User: How does a small protein grip a surface where exposed aromatic and aliphatic side chains lie among charged ones? My target is a Sel1 repeat family protein from Prevotellaceae, and my starting design is an 81-residue minibinder.

Target: MKNLWRTFFGFSDNGADETFAQALERAKHLLEINNYEDACRVLKYAEKYGNAEGMYQYGWCCWRGTGVVEDAVKAVRLWQKAASMGYQPAIRRCESIKDFIASIQ

Starting binder: NLAAIYPDPDEAPFAFVSAFAEGGGELSDEFLKEMENTGNDYIRKLVEEIKKASPEEREKYKKRLRRLAPQYKEIVEIYNQ

Predicted complex (target, then binder):
Amino acid sequence: MKNLWRTFFGFSDNGADETFAQALERAKHLLEINNYEDACRVLKYAEKYGNAEGMYQYGWCCWRGTGVVEDAVKAVRLWQKAASMGYQPAIRRCESIKDFIASIQ
Amino acid sequence: NLAAIYPDPDEAPFAFVSAFAEGGGELSDEFLKEMENTGNDYIRKLVEEIKKASPEEREKYKKRLRRLAPQYKEIVEIYNQ
Repeated sequence: MKNLWRTFFGFSDNGADETFAQALERAKHLLEINNYEDACRVLKYAEKYGNAEGMYQYGWCCWRGTGVVEDAVKAVRLWQKAASMGYQPAIRRCESIKDFIASIQ
Repeated sequence: NLAAIYPDPDEAPFAFVSAFAEGGGELSDEFLKEMENTGNDYIRKLVEEIKKASPEEREKYKKRLRRLAPQYKEIVEIYNQ
């Protein structure tokens, strides 16, 4: 079981147990120092583990193409899912996109 | 209104992409003039950067806009469902 967690996160060689929430805090620090590849190795699993904040952060990586190939559609779908879970930053992001789309029609 | 949609620099190109796609997918002088006349400061600054760009940098802008245009069309479709 522990080795599956290390495989999915790609960041622990020490055999130590780590929750996704703990890995997310490390990933957020990696984003702050612009280590996008290592951050995304964690963030890509946010949806699997039902973590709305992680989905929100990974959405930005997909939107910007940082650490992953740019994918704006995937970013929107991640934000919509995080918003459906009540995560306020994602709700505001989805509303901003909606207002933009309305303003150009 | 567009300023309210662009809370950071990463969003200005994507808003511009939607207008680019709906305007026929060209960086013509006519298109750029229309974008300047929107009254949005972020769009006006983006147009100025495109006008100042070397021919090589302008081609990079155009290639990125063309790659993102179908993604923006799909996003609009998601919100219209």

Model: It has to cover nonpolar surface while leaving charges with either water or a partner. Here the binder brings mainly helices 1 and 4 against a largely helical site. All structures and binding outcomes in this discussion are computed, not measured.

User: What happens with I5A and F14L together?

Model: This mutant is predicted to bind worse than the start. Binder I5, in a loop, only grazes target S103, while F14 in helix 1 rests against target W63. The mutant cannot be placed reliably, so its contacts offer no explanation. The start remains the incumbent, the best design so far, on which each new mutant is built and against which it is judged.

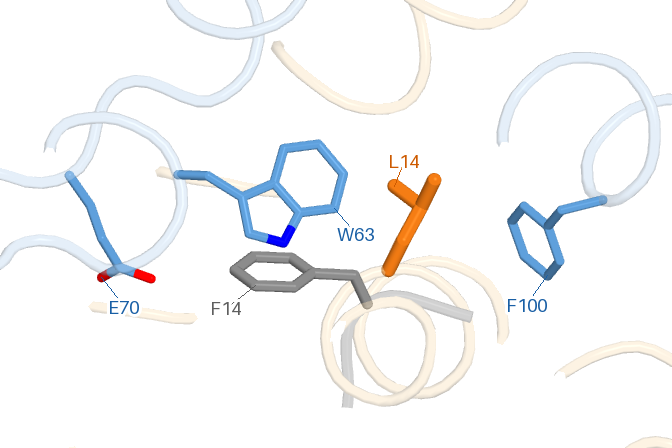
Binder F14L beside target W63, E70 and F100, with the old side chain gray, the new one orange and target residues blue. Only one of the repeated predictions is pictured each time, with dashes for its possible hydrogen bonds; only those that persist from model to model count as bonds in the text.

User: And N1S with Y79F?

Model: Predicted binding is about the same, so neither is kept. Binder position 1, in a loop, has no lasting contact either way. In helix 4, Y79 lies against target I97, K98 and I101 and hydrogen bonds to the backbone of target C94. Phenylalanine lacks the hydroxyl for that bond, but retains the packing and extends it to target V76 and C94, which may compensate. Binder E11 also gains a hydrogen bond to target S96.

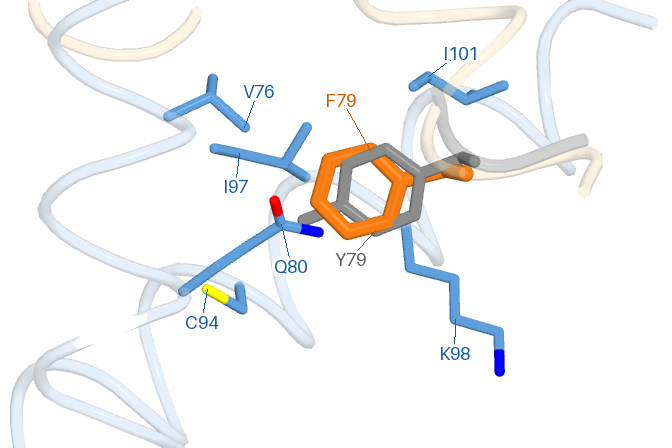
Binder Y79F among target V76, C94, I97, K98 and I101.

User: What does F14L do alone?

Model: It is predicted to bind worse and is dropped. Leucine touches target F100, where phenylalanine touches target W63. A flat aromatic ring probably fits this aromatic patch better than a smaller, branched side chain. A new hydrogen bond from binder N80 to target Q105 does not make up the difference.

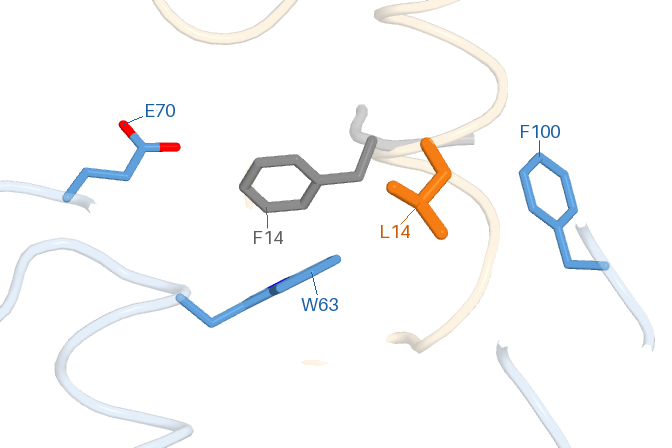
Binder F14L with target W63, E70 and F100.

User: How about E11L with K51R?

Model: The pair is predicted to bind better and becomes the incumbent. In helix 1, E11 contacts target W60 and forms a salt bridge with target R93. Leucine instead lies against target R93 and S96, while binder D8 takes up a salt bridge to that arginine. The binder thus seems to gain nonpolar packing while retaining a charge pair. Position 51, in helix 3, makes no steady contact, so E11L is the likelier cause, though it is not isolated.

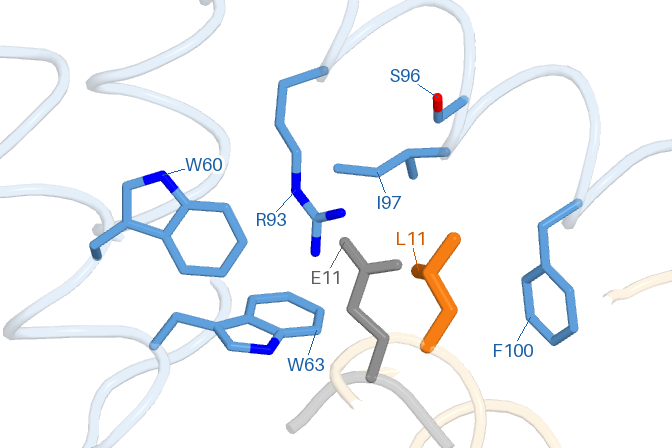
Binder E11L near target W60, R93, S96 and F100.

User: What about A15V and I75F?

Model: That mutant is predicted to bind far worse and is discarded. In the incumbent, A15 in helix 1 meets target F100, and I75 in helix 4 nestles against target A72, V73 and V76. Both substitutions add bulk, so crowding is plausible, but no dependable bound structure emerges to show it.

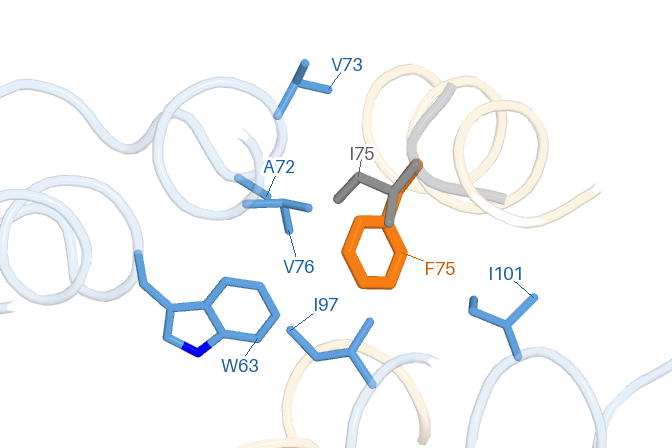
Binder I75F with target W63, A72, V73 and V76.

User: And I5F combined with Y79F?

Model: Predicted binding is essentially unchanged, and the incumbent stays. Binder position 5 loses its faint contact with target F100 and S103. F79 again trades the backbone hydrogen bond for packing against target V76 and C94, suggesting that the hydroxyl is dispensable. Elsewhere, binder L11 reaches target I97, while binder I78 leaves target R77.

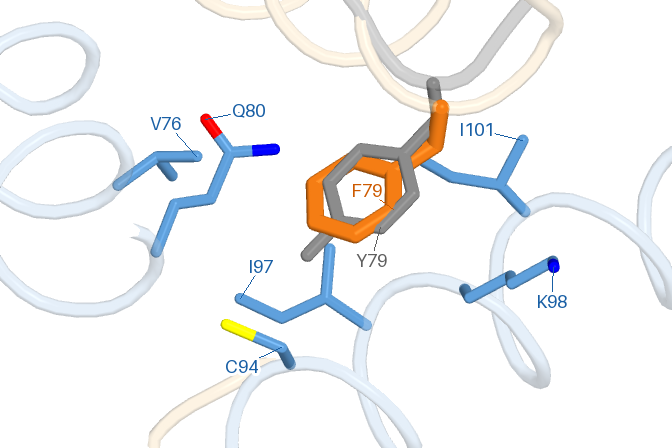
Binder Y79F beside target V76, C94, I97, K98 and I101.

User: What comes of L2I with F14E?

Model: It is predicted to bind far worse, so both are dropped. Binder L2, in a loop, only brushes target F100 and I104, whereas F14 sits against target W63 and F100. No reliable pose results. Burying a carboxylate among aromatic rings would cost it its water, making F14E the stronger suspect.

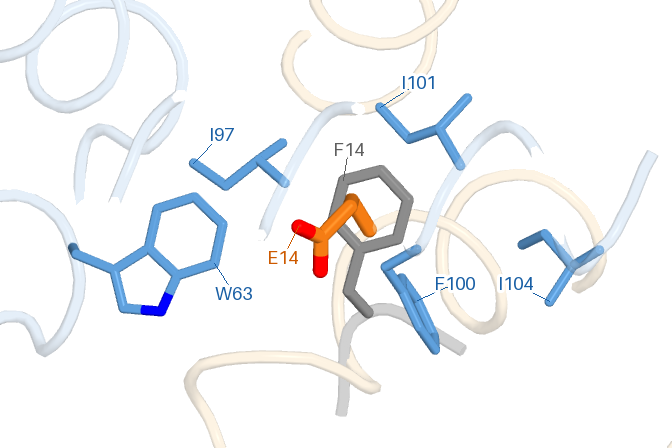
Binder F14E amid target W63, I97, F100 and I101.

User: And A15S with S18I, both in helix 1?

Model: The mutant is predicted to bind about as well as the incumbent, which stays. Serine at 15 touches target F100 just as alanine does, so a small polar group seems tolerated. Binder position 18 has no persistent contact with either side chain.

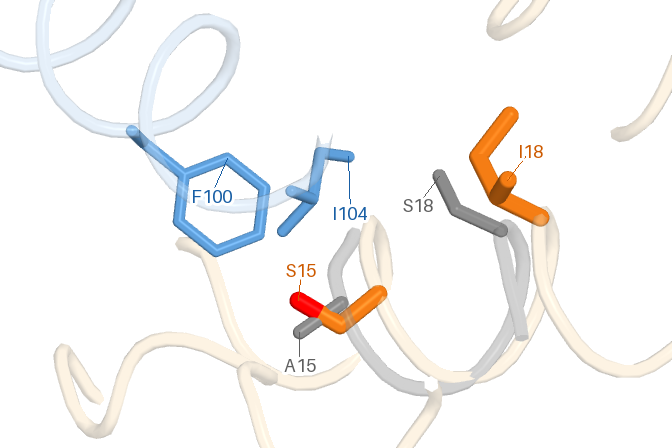
Binder A15S and S18I with target F100 and I104.

User: What does Y79D do?

Model: This substitution is predicted to make binding worse and is not kept. Aspartate still touches target K98 and I101, but loses target I97 and the bond to the C94 backbone. A short, charged side chain presumably cannot cover the nonpolar surface that a ring does. Other contacts shift, including a new one between binder L11 and target F100, without rescuing it.

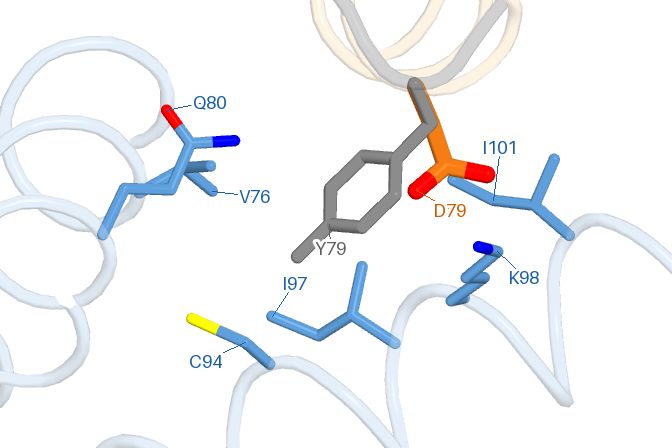
Binder Y79D with target C94, I97, K98 and I101.

User: What if A15M accompanies Y79D?

Model: That mutant is also predicted to bind worse than the incumbent and is set aside. Methionine preserves alanine's contact with target F100, and D79 again reaches only target K98 and I101. Since Y79D is unfavorable alone, this says little about methionine at 15.

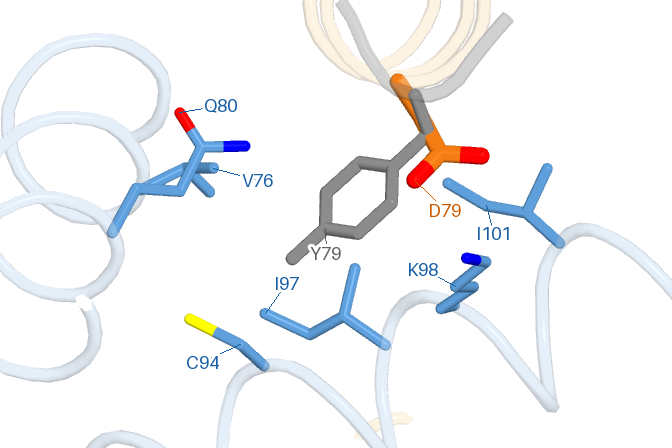
Binder Y79D near target V76, C94, I97, K98 and I101.

User: How does R67Y fare?

Model: There is no appreciable change in predicted binding, so R67 stays. This helix 4 arginine forms a salt bridge with E70, in a target loop. Tyrosine instead lies against that glutamate and hydrogen bonds to its backbone, apparently a fair exchange, although binder D10 loses a backbone hydrogen bond with target W63.

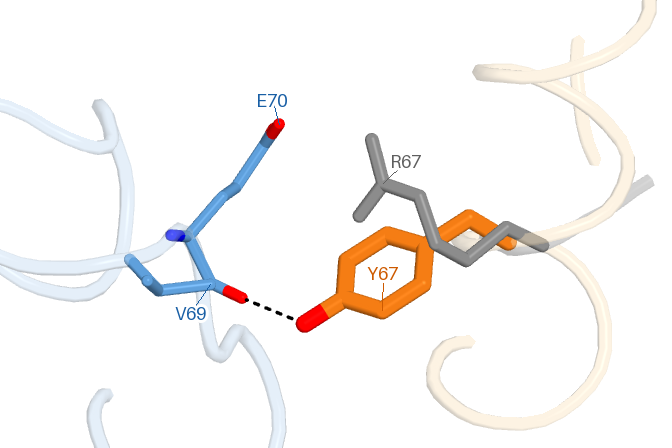
Binder R67Y beside target V69 and E70.

User: And R67K with L68E?

Model: Together they are predicted to bind worse, and neither is retained. Binder R67 pairs with target E70 and L68 leans against it, but neither replacement holds a steady contact. Binder R64 also loses its salt bridge to that glutamate, though binder Q71 gains packing against target A72. The added carboxylate may repel target E70, and lysine may lack arginine's reach; the two effects are not separated.

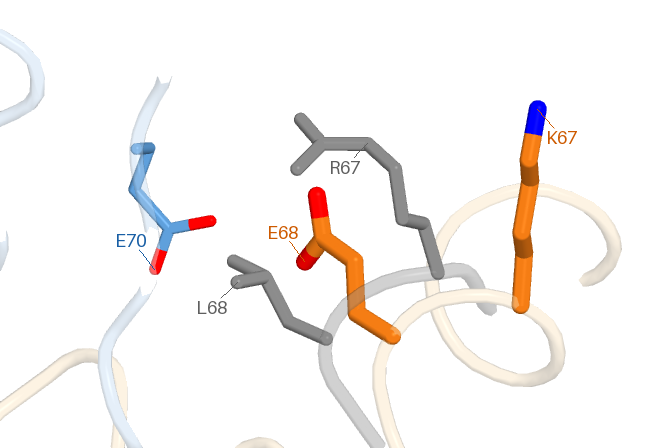
Binder L68E and R67K with target E70.

User: What about P13K?

Model: This mutant is predicted to bind far better and takes over as incumbent. Proline 13, in helix 1, has no stable target contact, whereas lysine forms a salt bridge with target E70, so both binder helices now engage that glutamate. Removing proline may also ease the helix geometry. Binder D10 exchanges its backbone hydrogen bond with target W63 for another hydrogen bond to it, binder Y72 settles against the same tryptophan, and binder L11 meets target F100. The contact of binder I78 with target R77 lapses.

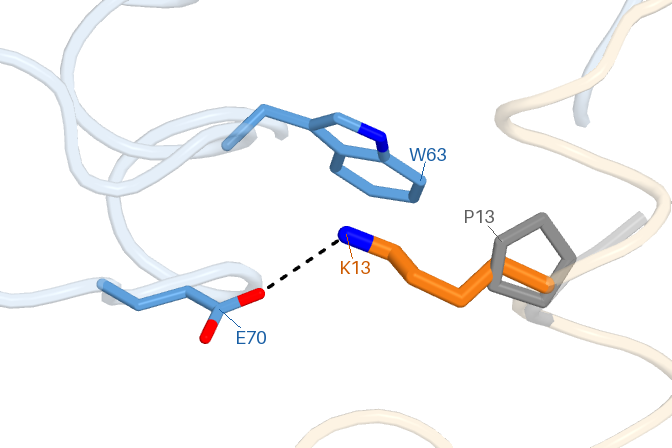
Binder P13K with target W63 and E70.

User: What do Y6F and Y79L do?

Model: They are predicted to make binding far worse and are rejected. In the binder's first loop, F6 keeps contact with target F100 but loses tyrosine's hydrogen bond to target S103. L79 retains target I97, K98 and I101 and adds V76 and Q80, but loses the bond to the C94 backbone. Binder L11, Y72 and N80 also lose contacts. Because phenylalanine at 79 manages without that bond, the missing ring may matter more, though Y6F could contribute.

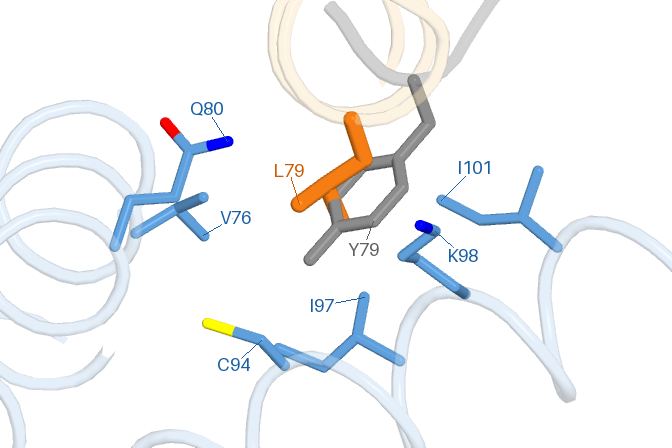
Binder Y79L among target V76, Q80, I97, K98 and I101.

User: And Q71F with I78Y, in helix 4?

Model: The mutant is predicted to bind far worse, leaving the incumbent in place. F71 still touches target V73 but cannot make glutamine's hydrogen bond to the backbone of target A72. Y78 packs and hydrogen bonds with target Q80, which isoleucine only skims. Meanwhile, binder D10 and Y72 lose interactions with target W63, and Y79 loses its bond to target C94. The larger side chains may be shifting the binder off its seat.

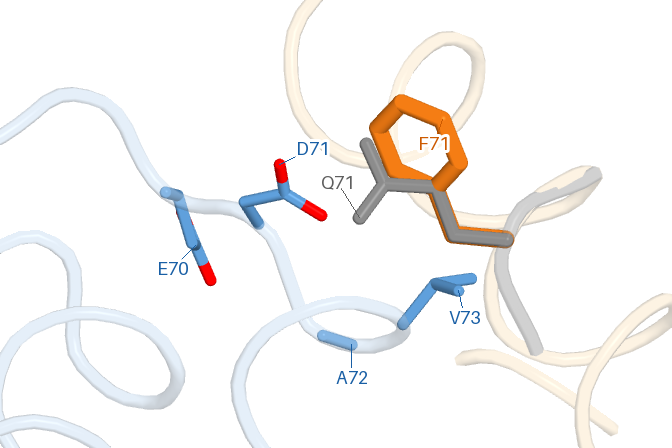
Binder Q71F with target E70, D71, A72 and V73.

User: How about binder R64F with R67K?

Model: It is predicted to bind worse, so both arginines stay. Each forms a salt bridge from helix 4 to target E70, whereas F64 scarcely reaches it and K67 has no lasting contact. Binder E74 also loses its salt bridge with target R77, and binder Y6 and Y72 lose packing. Poorer charge pairing is a reasonable explanation, but neither substitution can be singled out.

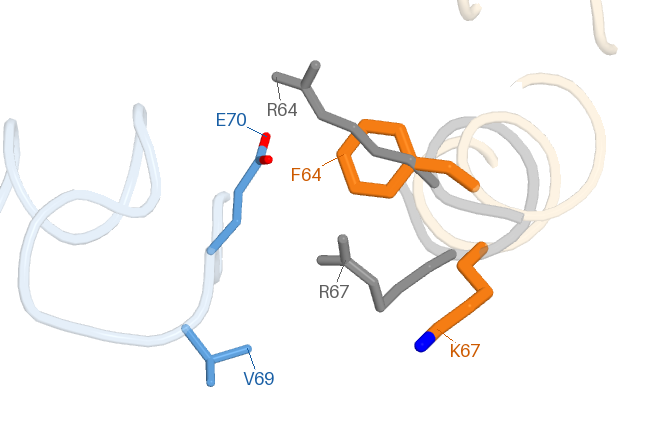
Binder R64F and R67K near target V69 and E70.

User: What happens with N1S and A53M?

Model: This pair is predicted to bind better, giving a new incumbent. Both positions lie in binder loops and lack steady target contacts before and after, and the salt bridge from binder E74 to target R77 is lost. The contacts do not explain the gain.

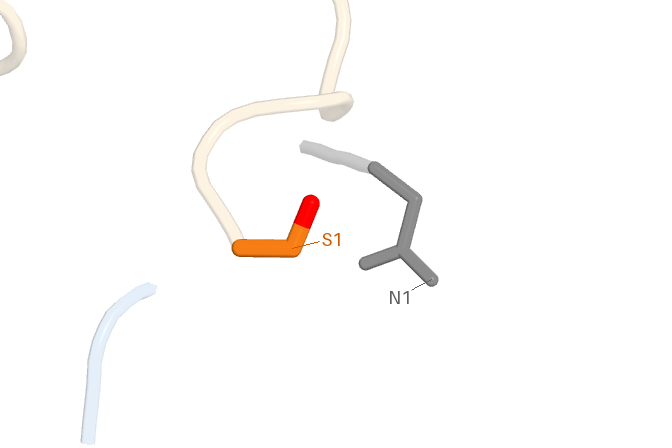
Binder N1S, with the old binder laid onto the new pose and no target residue close enough to draw.

User: And F14L on this incumbent?

Model: Here it is predicted to bind far worse, so F14 stays. Leucine touches target W63 and F100, just as phenylalanine does, and binder L11 gains target I97, so the contact partners alone do not account for it. As with the earlier single substitution, the inference is that the ring's broad, flat face fits in a way leucine cannot.

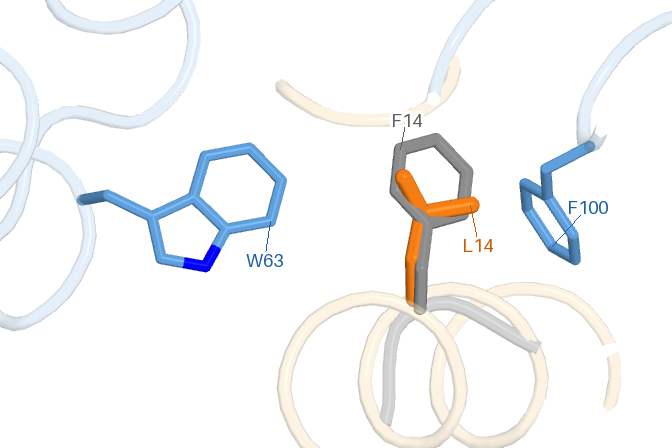
Binder F14L beside target W63 and F100.

User: What about L68S with Q71R?

Model: The combination is predicted to bind far worse and is not carried forward. Serine at 68 hardly reaches target E70, against which leucine rests. R71 keeps contact with target V73 and gains a salt bridge with target D71, but gives up the bond to the backbone of target A72. The new charge pair apparently cannot repay the lost packing, the lost hydrogen bond, or both.

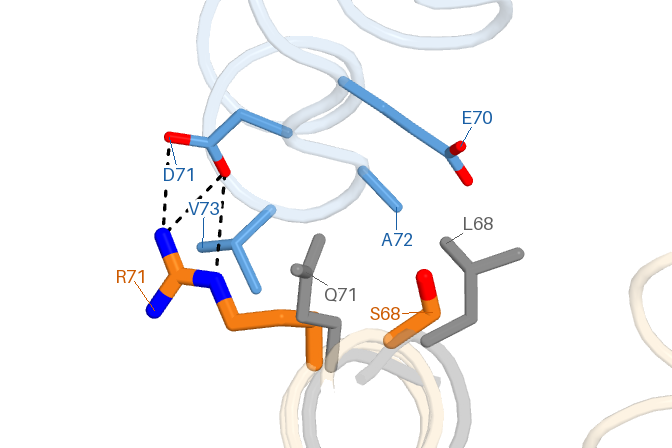
Binder Q71R and L68S with target E70, D71, A72 and V73.

User: Which design comes out best overall?

Model: The one carrying N1S, E11L, P13K, K51R and A53M. It is predicted to bind far better than the start, with a confidently modelled interface.

Final binder: SLAAIYPDPDLAKFAFVSAFAEGGGELSDEFLKEMENTGNDYIRKLVEEIRKMSPEEREKYKKRLRRLAPQYKEIVEIYNQ

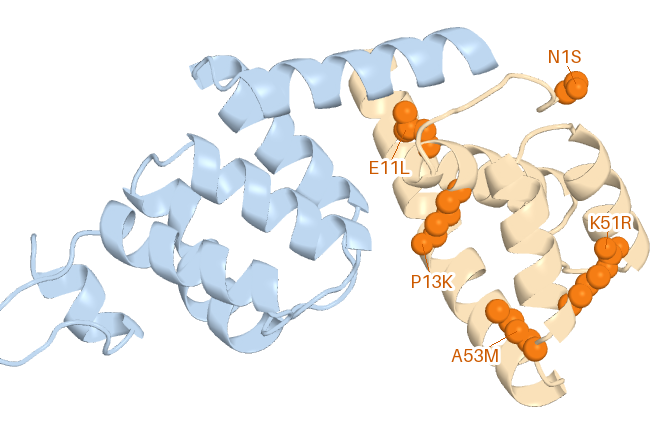
The whole final complex, with the target pale blue, the binder pale orange and side chains that differ from the start as orange spheres.

User: So what does this target want from a binder?

Model: The predictions favor positive charge around target E70, most clearly from lysine at binder position 13, alongside binder R64. Position 67 accepts arginine or tyrosine. They also favor two aromatic anchors: phenylalanine at 14 against target W63 and F100, and tyrosine or phenylalanine at 79 against target I97, K98 and I101.

With less certainty, because the evidence comes from paired substitutions, they favor leucine at binder 11 and 68, a small residue at 15, glutamine at 71 for the target A72 backbone, and isoleucine at 75. In the final model, binder D8 and D10 supply negative partners for target R93 and R64, respectively.

The predictions argue against leucine at 14 and aspartate at 79. More tentatively, they disfavor acids at 14 or 68, leucine at 79, and extra bulk at 71, 75 or 78, even when a larger side chain brings a new polar contact.